Client: Which surface of the FeoA family protein does this nanobody cover?

The target sequence is MYLASYENDKPCIIENLPDINLLNSLGLRKGSKVSIRSRQFFGGPLVVQIGTRCVAIDKKIAEQIIIKEVH

The starting nanobody is QVQLQESGGGLVQPGGSLRLSCAASGSIEGILFTGWYRQPPGKQREWVATILNGLQIAYADSVKGRFAISRDNAKNTVYLQMNDLKPEDTAVYYCNAESSGESSWGQGTQVTVSS

Predicted starting complex, target first:
Amino acid sequence: MYLASYENDKPCIIENLPDINLLNSLGLRKGSKVSIRSRQFFGGPLVVQIGTRCVAIDKKIAEQIIIKEVH
Amino acid sequence: QVQLQESGGGLVQPGGSLRLSCAASGSIEGILFTGWYRQPPGKQREWVATILNGLQIAYADSVKGRFAISRDNAKNTVYLQMNDLKPEDTAVYYCNAESSGESSWGQGTQVTVSS
């Protein structure tokens, strides 16, 4: 299941992601617990919460991030 | 509820600059982000830039390096500085903010770039 397709305000865990410097600098890695707070309209990025902060992730990059649901 | 008012649009020659303002009022305490969008004549509205509550900024590829979004928390106003304007930047520009899961839009401000 991809991050870009996950429902808003529901926690998930990053299972796999591209190895790119942008994601590392935002603190996203395998095992990170995140949730989607919002999706910017008309092709904009996802607003993703990690811990107490939010980050903007480009939609095309979010389509490459694999997540699993939290049980 | 959040109310948004855009201003700063106008007519400008190619290569020129404008600064748009998006003033927020009402229940502003929970705003997560403010975004700028635009609707070119005869086209769908498209995303331009977003500023998250204090930390990160994102731009559409078509405006990177030319546009700069910023926020003045004391005035509850988000700015879009538009430099090196091109005819394809002609559009009605809208600001958008989300608070408490609800999205708010301004009325829009016209930007026309014409030689």

Consultant: It covers a loop, target Gln40 to Pro45, and the adjoining strands. Binder framework residues Tyr37, Arg45, Trp47 and Trp105 gather around target Phe41 and Phe42, while the binder's CDR2 lies against target Val47 and Cys54 to Ala56. Numbering is sequential along each chain, with no antibody scheme. Every structure and outcome here is computed, not measured.

Client: The first variant is p.Thr34Val, at a CDR1 residue with no steady target contact. What happens?

Consultant: The modelled interface improves, and this becomes the parent sequence. Val34 makes no steady contact either, but binder Leu32 gains packing on target Val47 and Cys54. Binder Phe33 leaves target Val47, and binder Glu98 loses its hydrogen bond to target Ser38. Replacing a hydroxyl with a methyl may act indirectly, by changing how CDR1 sits.

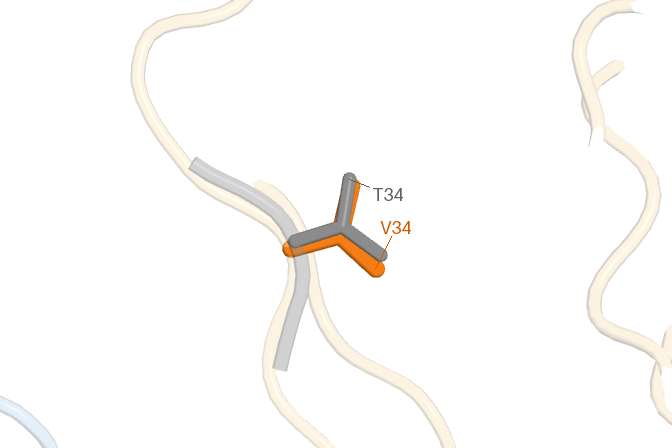
The p.Thr34Val site has no target residue near enough to draw; close-ups show old side chains in gray, new ones in orange and target residues in blue. These views use one predicted model apiece and draw its polar contacts as dashes; only those that persist from model to model count as bonds in the text.

Client: What about p.Leu32Ser with p.Phe33Leu? Leu32 rests on target Arg37, Val47 and Cys54, and Phe33 on target Ser38 and Gln40.

Consultant: The pair is expected to reduce affinity. Ser32 has no steady contact, and Leu33 touches target Gln40 and Val47. Hydrogen bonds elsewhere to target Gln40 and Ser38 apparently cannot replace the lost packing, though neither mutation is isolated.

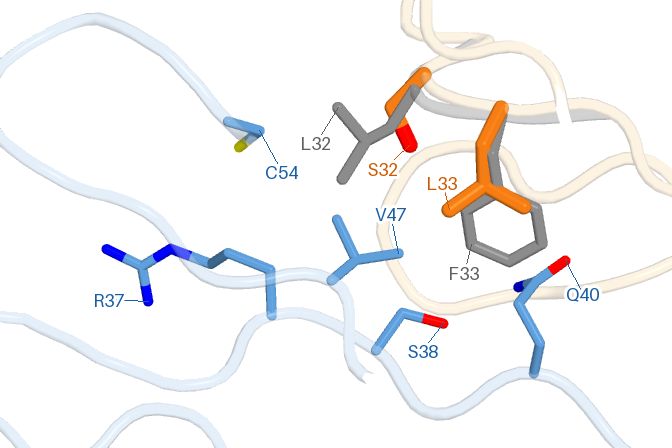
Mutations p.Leu32Ser and p.Phe33Leu are shown with target Arg37, Ser38, Gln40, Val47 and Cys54.

Client: And p.Phe33Tyr with p.Ser103Val? Phe33 lies against target Ser38 and Gln40, and Ser103, in CDR3, against target Phe41.

Consultant: These are predicted to improve binding, and both join Val34 in the parent sequence. Each keeps its predecessor's partners, while binder Asn96 eases off target Phe41. Valine plausibly suits a phenyl ring better than serine does, and tyrosine adds a hydroxyl near polar residues, but this variant cannot divide the credit.

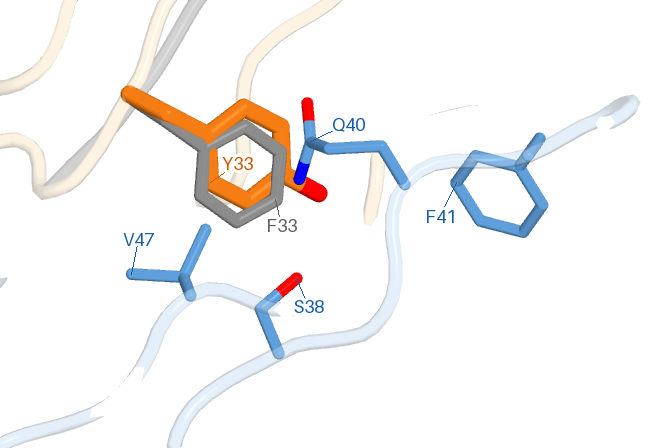
The p.Phe33Tyr site appears with target Ser38, Gln40, Phe41 and Val47.

Client: How does p.Leu32Ala fare, shortening the side chain that meets target Arg37, Val47 and Cys54?

Consultant: The modelled interface deteriorates sharply. Ala32 holds none of those contacts, probably because a methyl group cannot reach the patch that leucine covers.

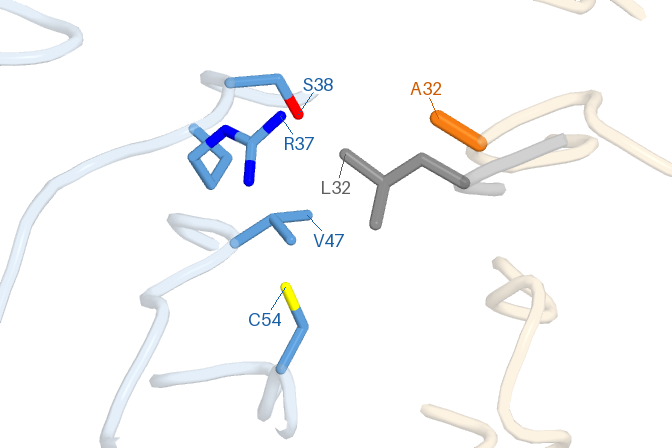
Target Arg37, Ser38, Val47 and Cys54 are drawn around p.Leu32Ala.

Client: Suppose that same leucine changes by p.Leu32Ile, alongside p.Asn96Leu. Asn96, in CDR3, only grazes target Phe41.

Consultant: A large loss of affinity is expected. Ile32 keeps target Arg37 but misses Val47 and Cys54, while Leu96 settles against target Phe41. Isoleucine branches nearer the backbone and may fit the patch poorly, although either mutation could be responsible.

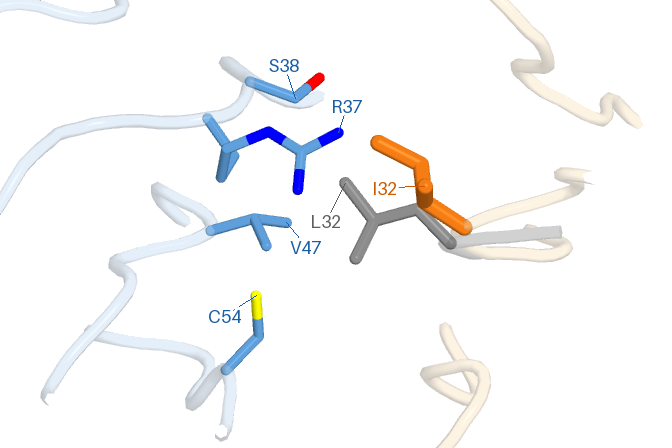
Here p.Leu32Ile is shown beside target Arg37, Ser38, Val47 and Cys54.

Client: Next is p.Ala58Val with p.Glu98Lys. Ala58, in CDR2, brushes target Pro45 and Ala56, and Glu98, in CDR3, hardly meets target Ser38.

Consultant: Together they are predicted to impair binding severely. Val58 presses on target Ala56, Lys98 hydrogen-bonds to the backbone of target Arg37, and binder Tyr33 bonds to target Ser38. Those gains do not explain the loss. Crowding at binder position 58 is possible, as is an unfavorable positive charge near the target's arginine.

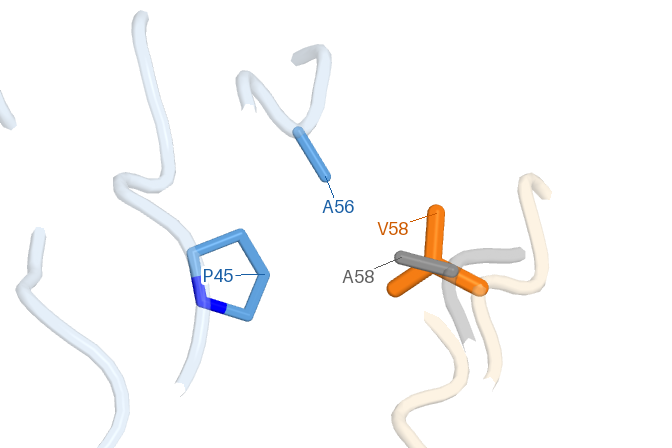
The p.Ala58Val site is drawn with target Pro45 and Ala56.

Client: What does p.Leu52Glu do? This CDR2 leucine sits on target Val47, Cys54, Val55 and Ala56.

Consultant: It is expected to reduce affinity greatly, and no reliable binding pose emerges. The patch is largely nonpolar, so a carboxylate would probably give up water there without finding a compensating partner.

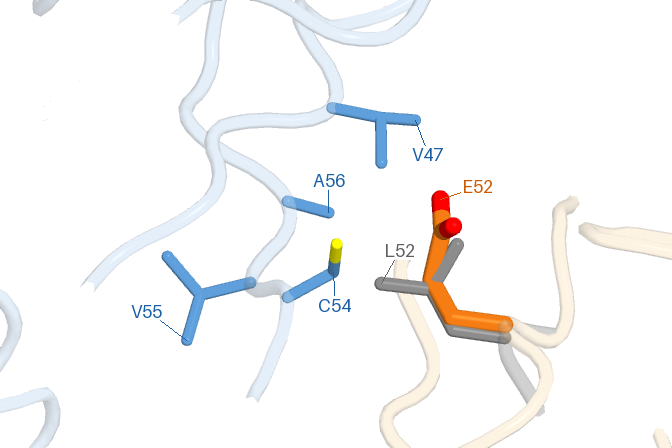
The p.Leu52Glu variant is laid onto the parent's pose, with target Val47, Cys54, Val55 and Ala56.

Client: Then take p.Leu52Phe on that patch, with p.Ala58Phe where alanine skims target Pro45 and Ala56.

Consultant: The modelled interface deteriorates badly. Phe52 keeps leucine's partners, and Phe58 reaches target Pro45, Ala56 and Asp58. However, binder Trp47 loses its backbone hydrogen bond to target Phe42, and binder Leu32 leaves target Cys54. The added bulk may wedge the binder out of its earlier fit.

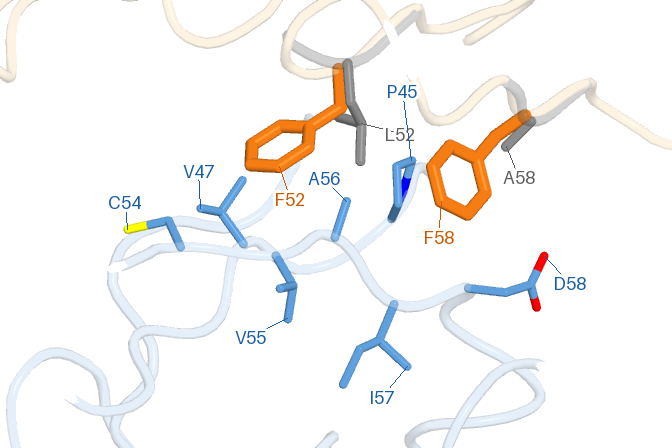
Mutations p.Leu52Phe and p.Ala58Phe are shown with the old binder laid onto the new pose, near target Pro45, Val47 and Cys54 to Asp58.

Client: How about p.Leu32Tyr, replacing the leucine against target Arg37, Val47 and Cys54?

Consultant: That is predicted to impair binding. Tyr32 lies along target Arg37 and hydrogen-bonds to it, but no longer covers Val47 or Cys54. The polar contact seems an incomplete substitute for that nonpolar packing.

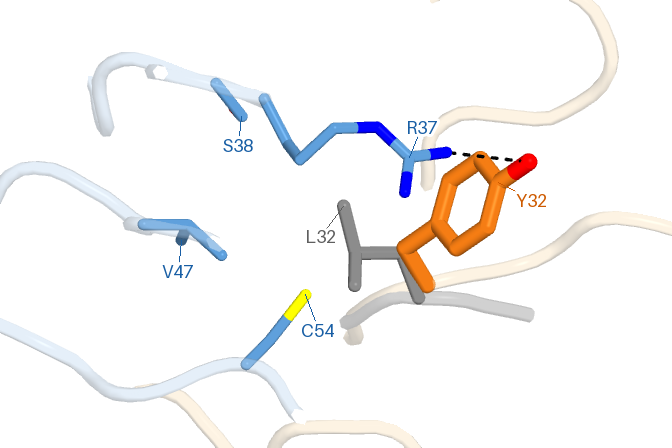
Mutation p.Leu32Tyr appears with target Arg37, Ser38, Val47 and Cys54.

Client: And p.Leu52Gly, removing the side chain that covers target Val47 and Cys54 to Ala56?

Consultant: Predicted affinity falls steeply. Gly52 scarcely reaches target Cys54. Binder Asn53 gains a hydrogen bond to that cysteine's backbone, but binder Trp47 loses its backbone bond to target Phe42, and binder Trp105 leaves the same residue. Leu52 therefore seems both to cover its patch and to help seat the framework on the loop.

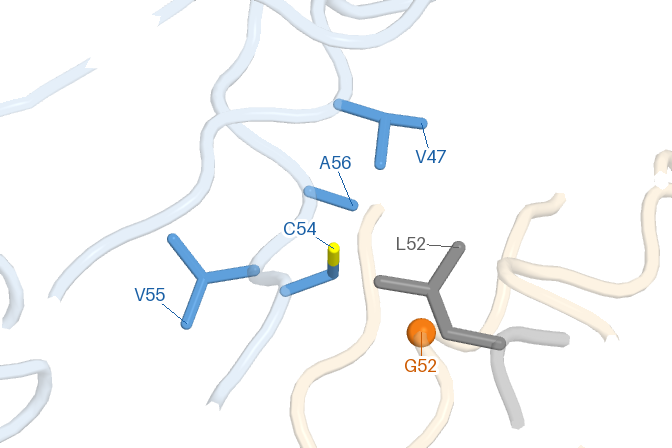
Target Val47, Cys54, Val55 and Ala56 are drawn beside p.Leu52Gly.

Client: What follows from p.Leu32Lys, at the contact with target Arg37, Val47 and Cys54?

Consultant: The modelled interface deteriorates markedly. Lys32 forms a salt bridge with target Asp9 in a shifted pose, where binder Trp47 loses its backbone bond to target Phe42 and its packing on Gly44. The ion pair apparently comes at the expense of the original fit.

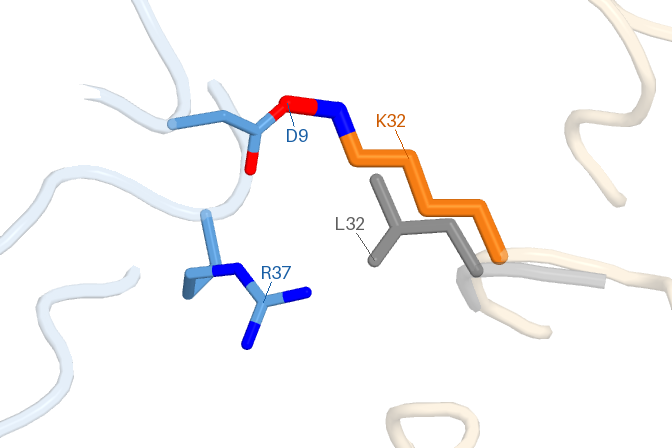
Mutation p.Leu32Lys is shown with target Asp9 and Arg37, the old binder laid onto the new pose.

Client: Consider p.Ala58Gln with p.Glu98Met. Ala58 lightly touches target Pro45 and Ala56, as Glu98 does target Ser38.

Consultant: This variant is expected to reduce affinity substantially. Gln58 contacts both of alanine's neighbors and hydrogen-bonds to the backbone of target Ala56, while Met98 rests on target Ser38. Meanwhile binder Leu32 loses target Val47, and binder Thr50 stops packing on target Gln40. Filling these margins may disturb more valuable contacts.

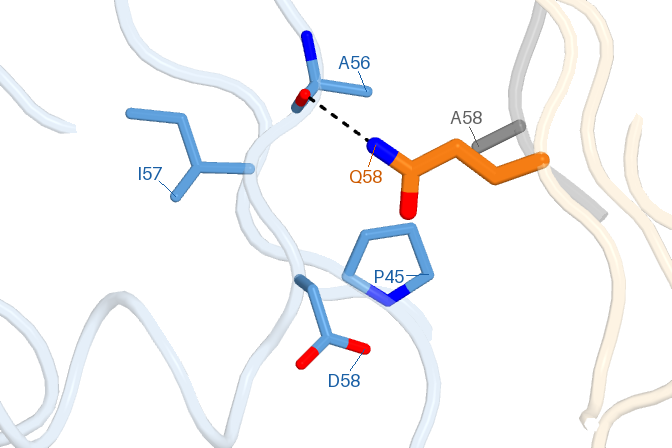
The p.Ala58Gln site appears with target Pro45, Ala56, Ile57 and Asp58.

Client: What if p.Leu32Gly and p.Leu52Asp come together? Both leucines touch target Val47 and Cys54, among other residues.

Consultant: They are predicted to impair binding heavily, with no dependable pose to inspect. Removing one leucine's side chain and making the other acidic presumably leaves their shared patch without a nonpolar partner.

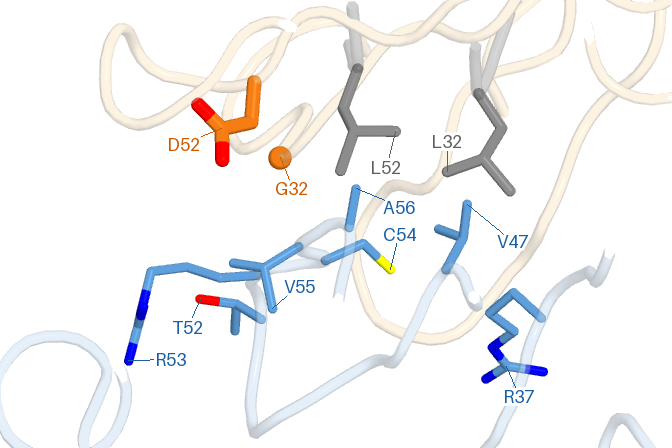
Mutations p.Leu32Gly and p.Leu52Asp are drawn with target Arg37, Val47 and Thr52 to Ala56.

Client: How do p.Thr50Leu and p.Val103Thr fare? Thr50, in CDR2, touches and hydrogen-bonds to target Gln40, and Val103 lies on target Phe41.

Consultant: The modelled interface deteriorates. Leu50 still touches target Gln40 but cannot offer a side-chain hydrogen bond, and binder Tyr37 forms one instead. Thr103 stays on target Phe41, while binder Trp105 leaves target Phe42. Each mutation mismatches its partner's polarity, so either could contribute.

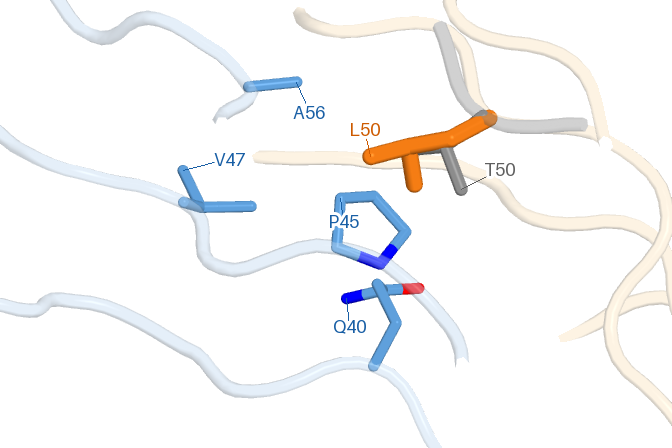
The p.Thr50Leu site is shown with target Gln40, Pro45, Val47 and Ala56.

Client: And p.Tyr33Arg with p.Leu52Phe? Tyr33 meets target Ser38 and Gln40, and Leu52 covers target Val47 and Cys54 to Ala56.

Consultant: Expected affinity drops sharply, and the binder has no convincing pose. Arg33 would bring positive charge near target Arg37 and Arg39, and Phe52 may be too bulky, but both explanations are conjecture.

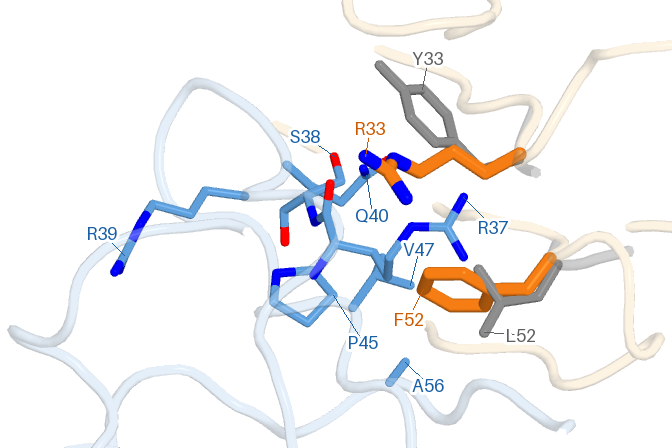
The variant with p.Tyr33Arg and p.Leu52Phe is laid onto the parent's pose, near target Arg37 to Gln40, Pro45, Val47 and Ala56.

Client: What about p.Gln56Ile with p.Asn96Lys? Gln56, in CDR2, rests on target Val55, and Asn96 is at the fringe of target Phe41.

Consultant: Binding is predicted to be strongly impaired. Again the pose is too uncertain to give contacts. A charge beside the phenyl ring could be costly, as could branching against the target's strand, and the effects cannot be separated.

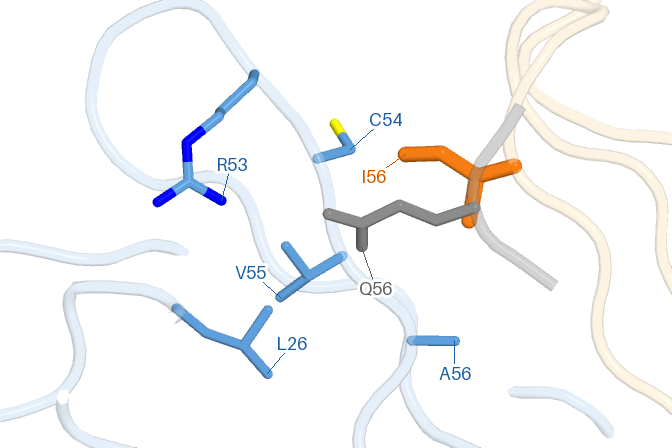
Mutation p.Gln56Ile appears with target Leu26 and Arg53 to Ala56.

Client: Take p.Asn96His alone, then, at that faint contact with target Phe41.

Consultant: The modelled interface deteriorates greatly. His96 packs against target Phe41, so the contacts do not explain the result. Leucine and lysine here also belong to variants with much weaker predicted binding, suggesting little tolerance for a larger side chain.

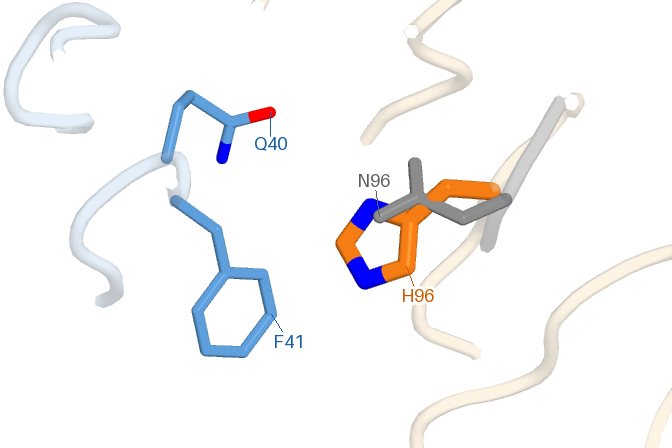
Target Gln40 and Phe41 are drawn beside p.Asn96His.

Client: What is predicted for p.Leu52Ser, on the patch of target Val47 and Cys54 to Ala56?

Consultant: It is expected to reduce affinity drastically, and no trustworthy pose is found. Serine is probably too short and polar for this surface, consistent with the other small or polar replacements there.

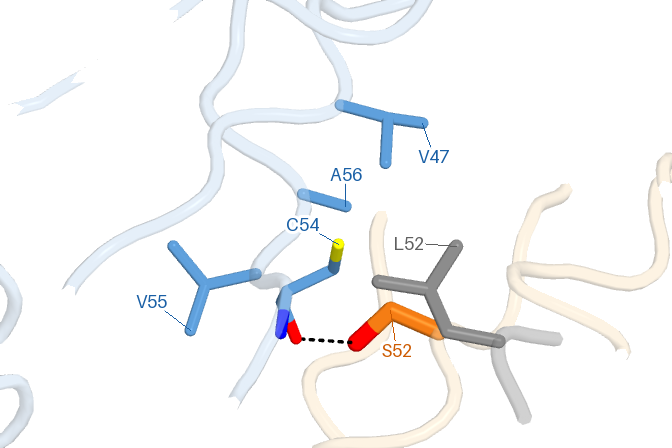
Mutation p.Leu52Ser is shown with target Val47, Cys54, Val55 and Ala56.

Client: And p.Val103Thr by itself, where valine lies against target Phe41?

Consultant: It is predicted to impair binding. Thr103 keeps the contact and is similar in shape, which suggests that the ring prefers a methyl to a hydroxyl. This mutation could also account for the decline when it is paired with p.Thr50Leu.

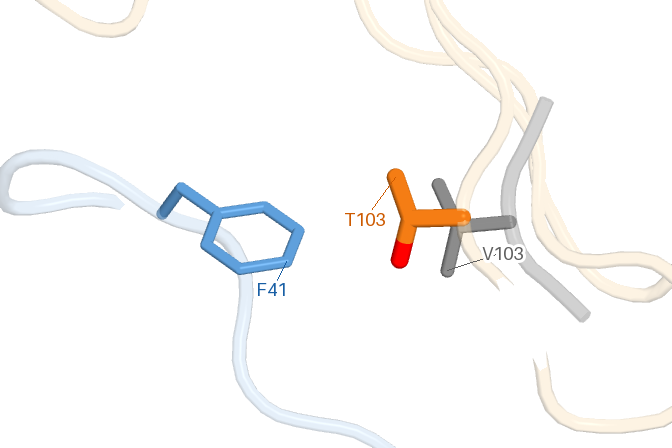
The p.Val103Thr site is drawn with target Phe41.

Client: Which design ranks best overall?

Consultant: The parent sequence carrying p.Phe33Tyr, p.Thr34Val and p.Ser103Val. Its modelled interface is much improved over the start, though the prediction is only moderately confident.

Its sequence is QVQLQESGGGLVQPGGSLRLSCAASGSIEGILYVGWYRQPPGKQREWVATILNGLQIAYADSVKGRFAISRDNAKNTVYLQMNDLKPEDTAVYYCNAESSGEVSWGQGTQVTVSS

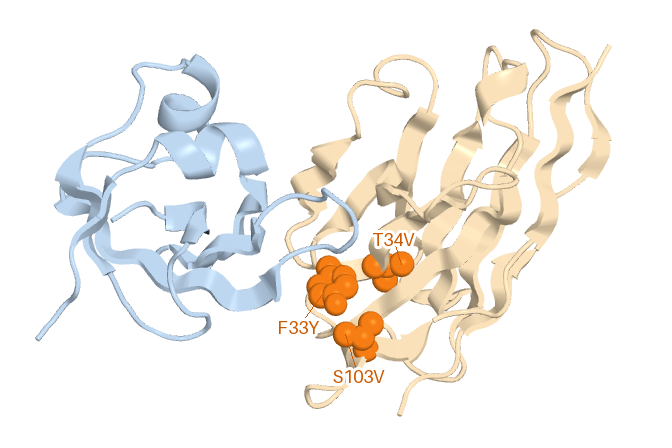
The final complex shows the target in pale blue and the binder in pale orange, with side chains that differ from the start as orange spheres.

Client: So what does this target want from a binder?

Consultant: The predictions favor leucines at binder positions 32 and 52, covering the nonpolar patch around target Val47 and Cys54. Smaller, charged and aromatic replacements all fare worse, alone or in pairs. Binder Val34 seems to support this arrangement indirectly.

On the target's loop, the favored design surrounds Phe41 and Phe42 with binder Tyr37, Arg45, Trp47, Trp105 and a nonpolar Val103, keeping the backbone hydrogen bond from binder Trp47 to target Phe42. Those framework residues are never varied, so their role is inferred from contacts. Target Gln40 is met by the ring of binder Tyr33 and the hydroxyl of binder Thr50, and target Val55 by binder Gln56.

The predictions discourage enlarging binder Asn96 and, less certainly because the mutations are paired, enlarging Ala58 or replacing Glu98. They also discourage trading the leucines' packing for an extra hydrogen bond or salt bridge.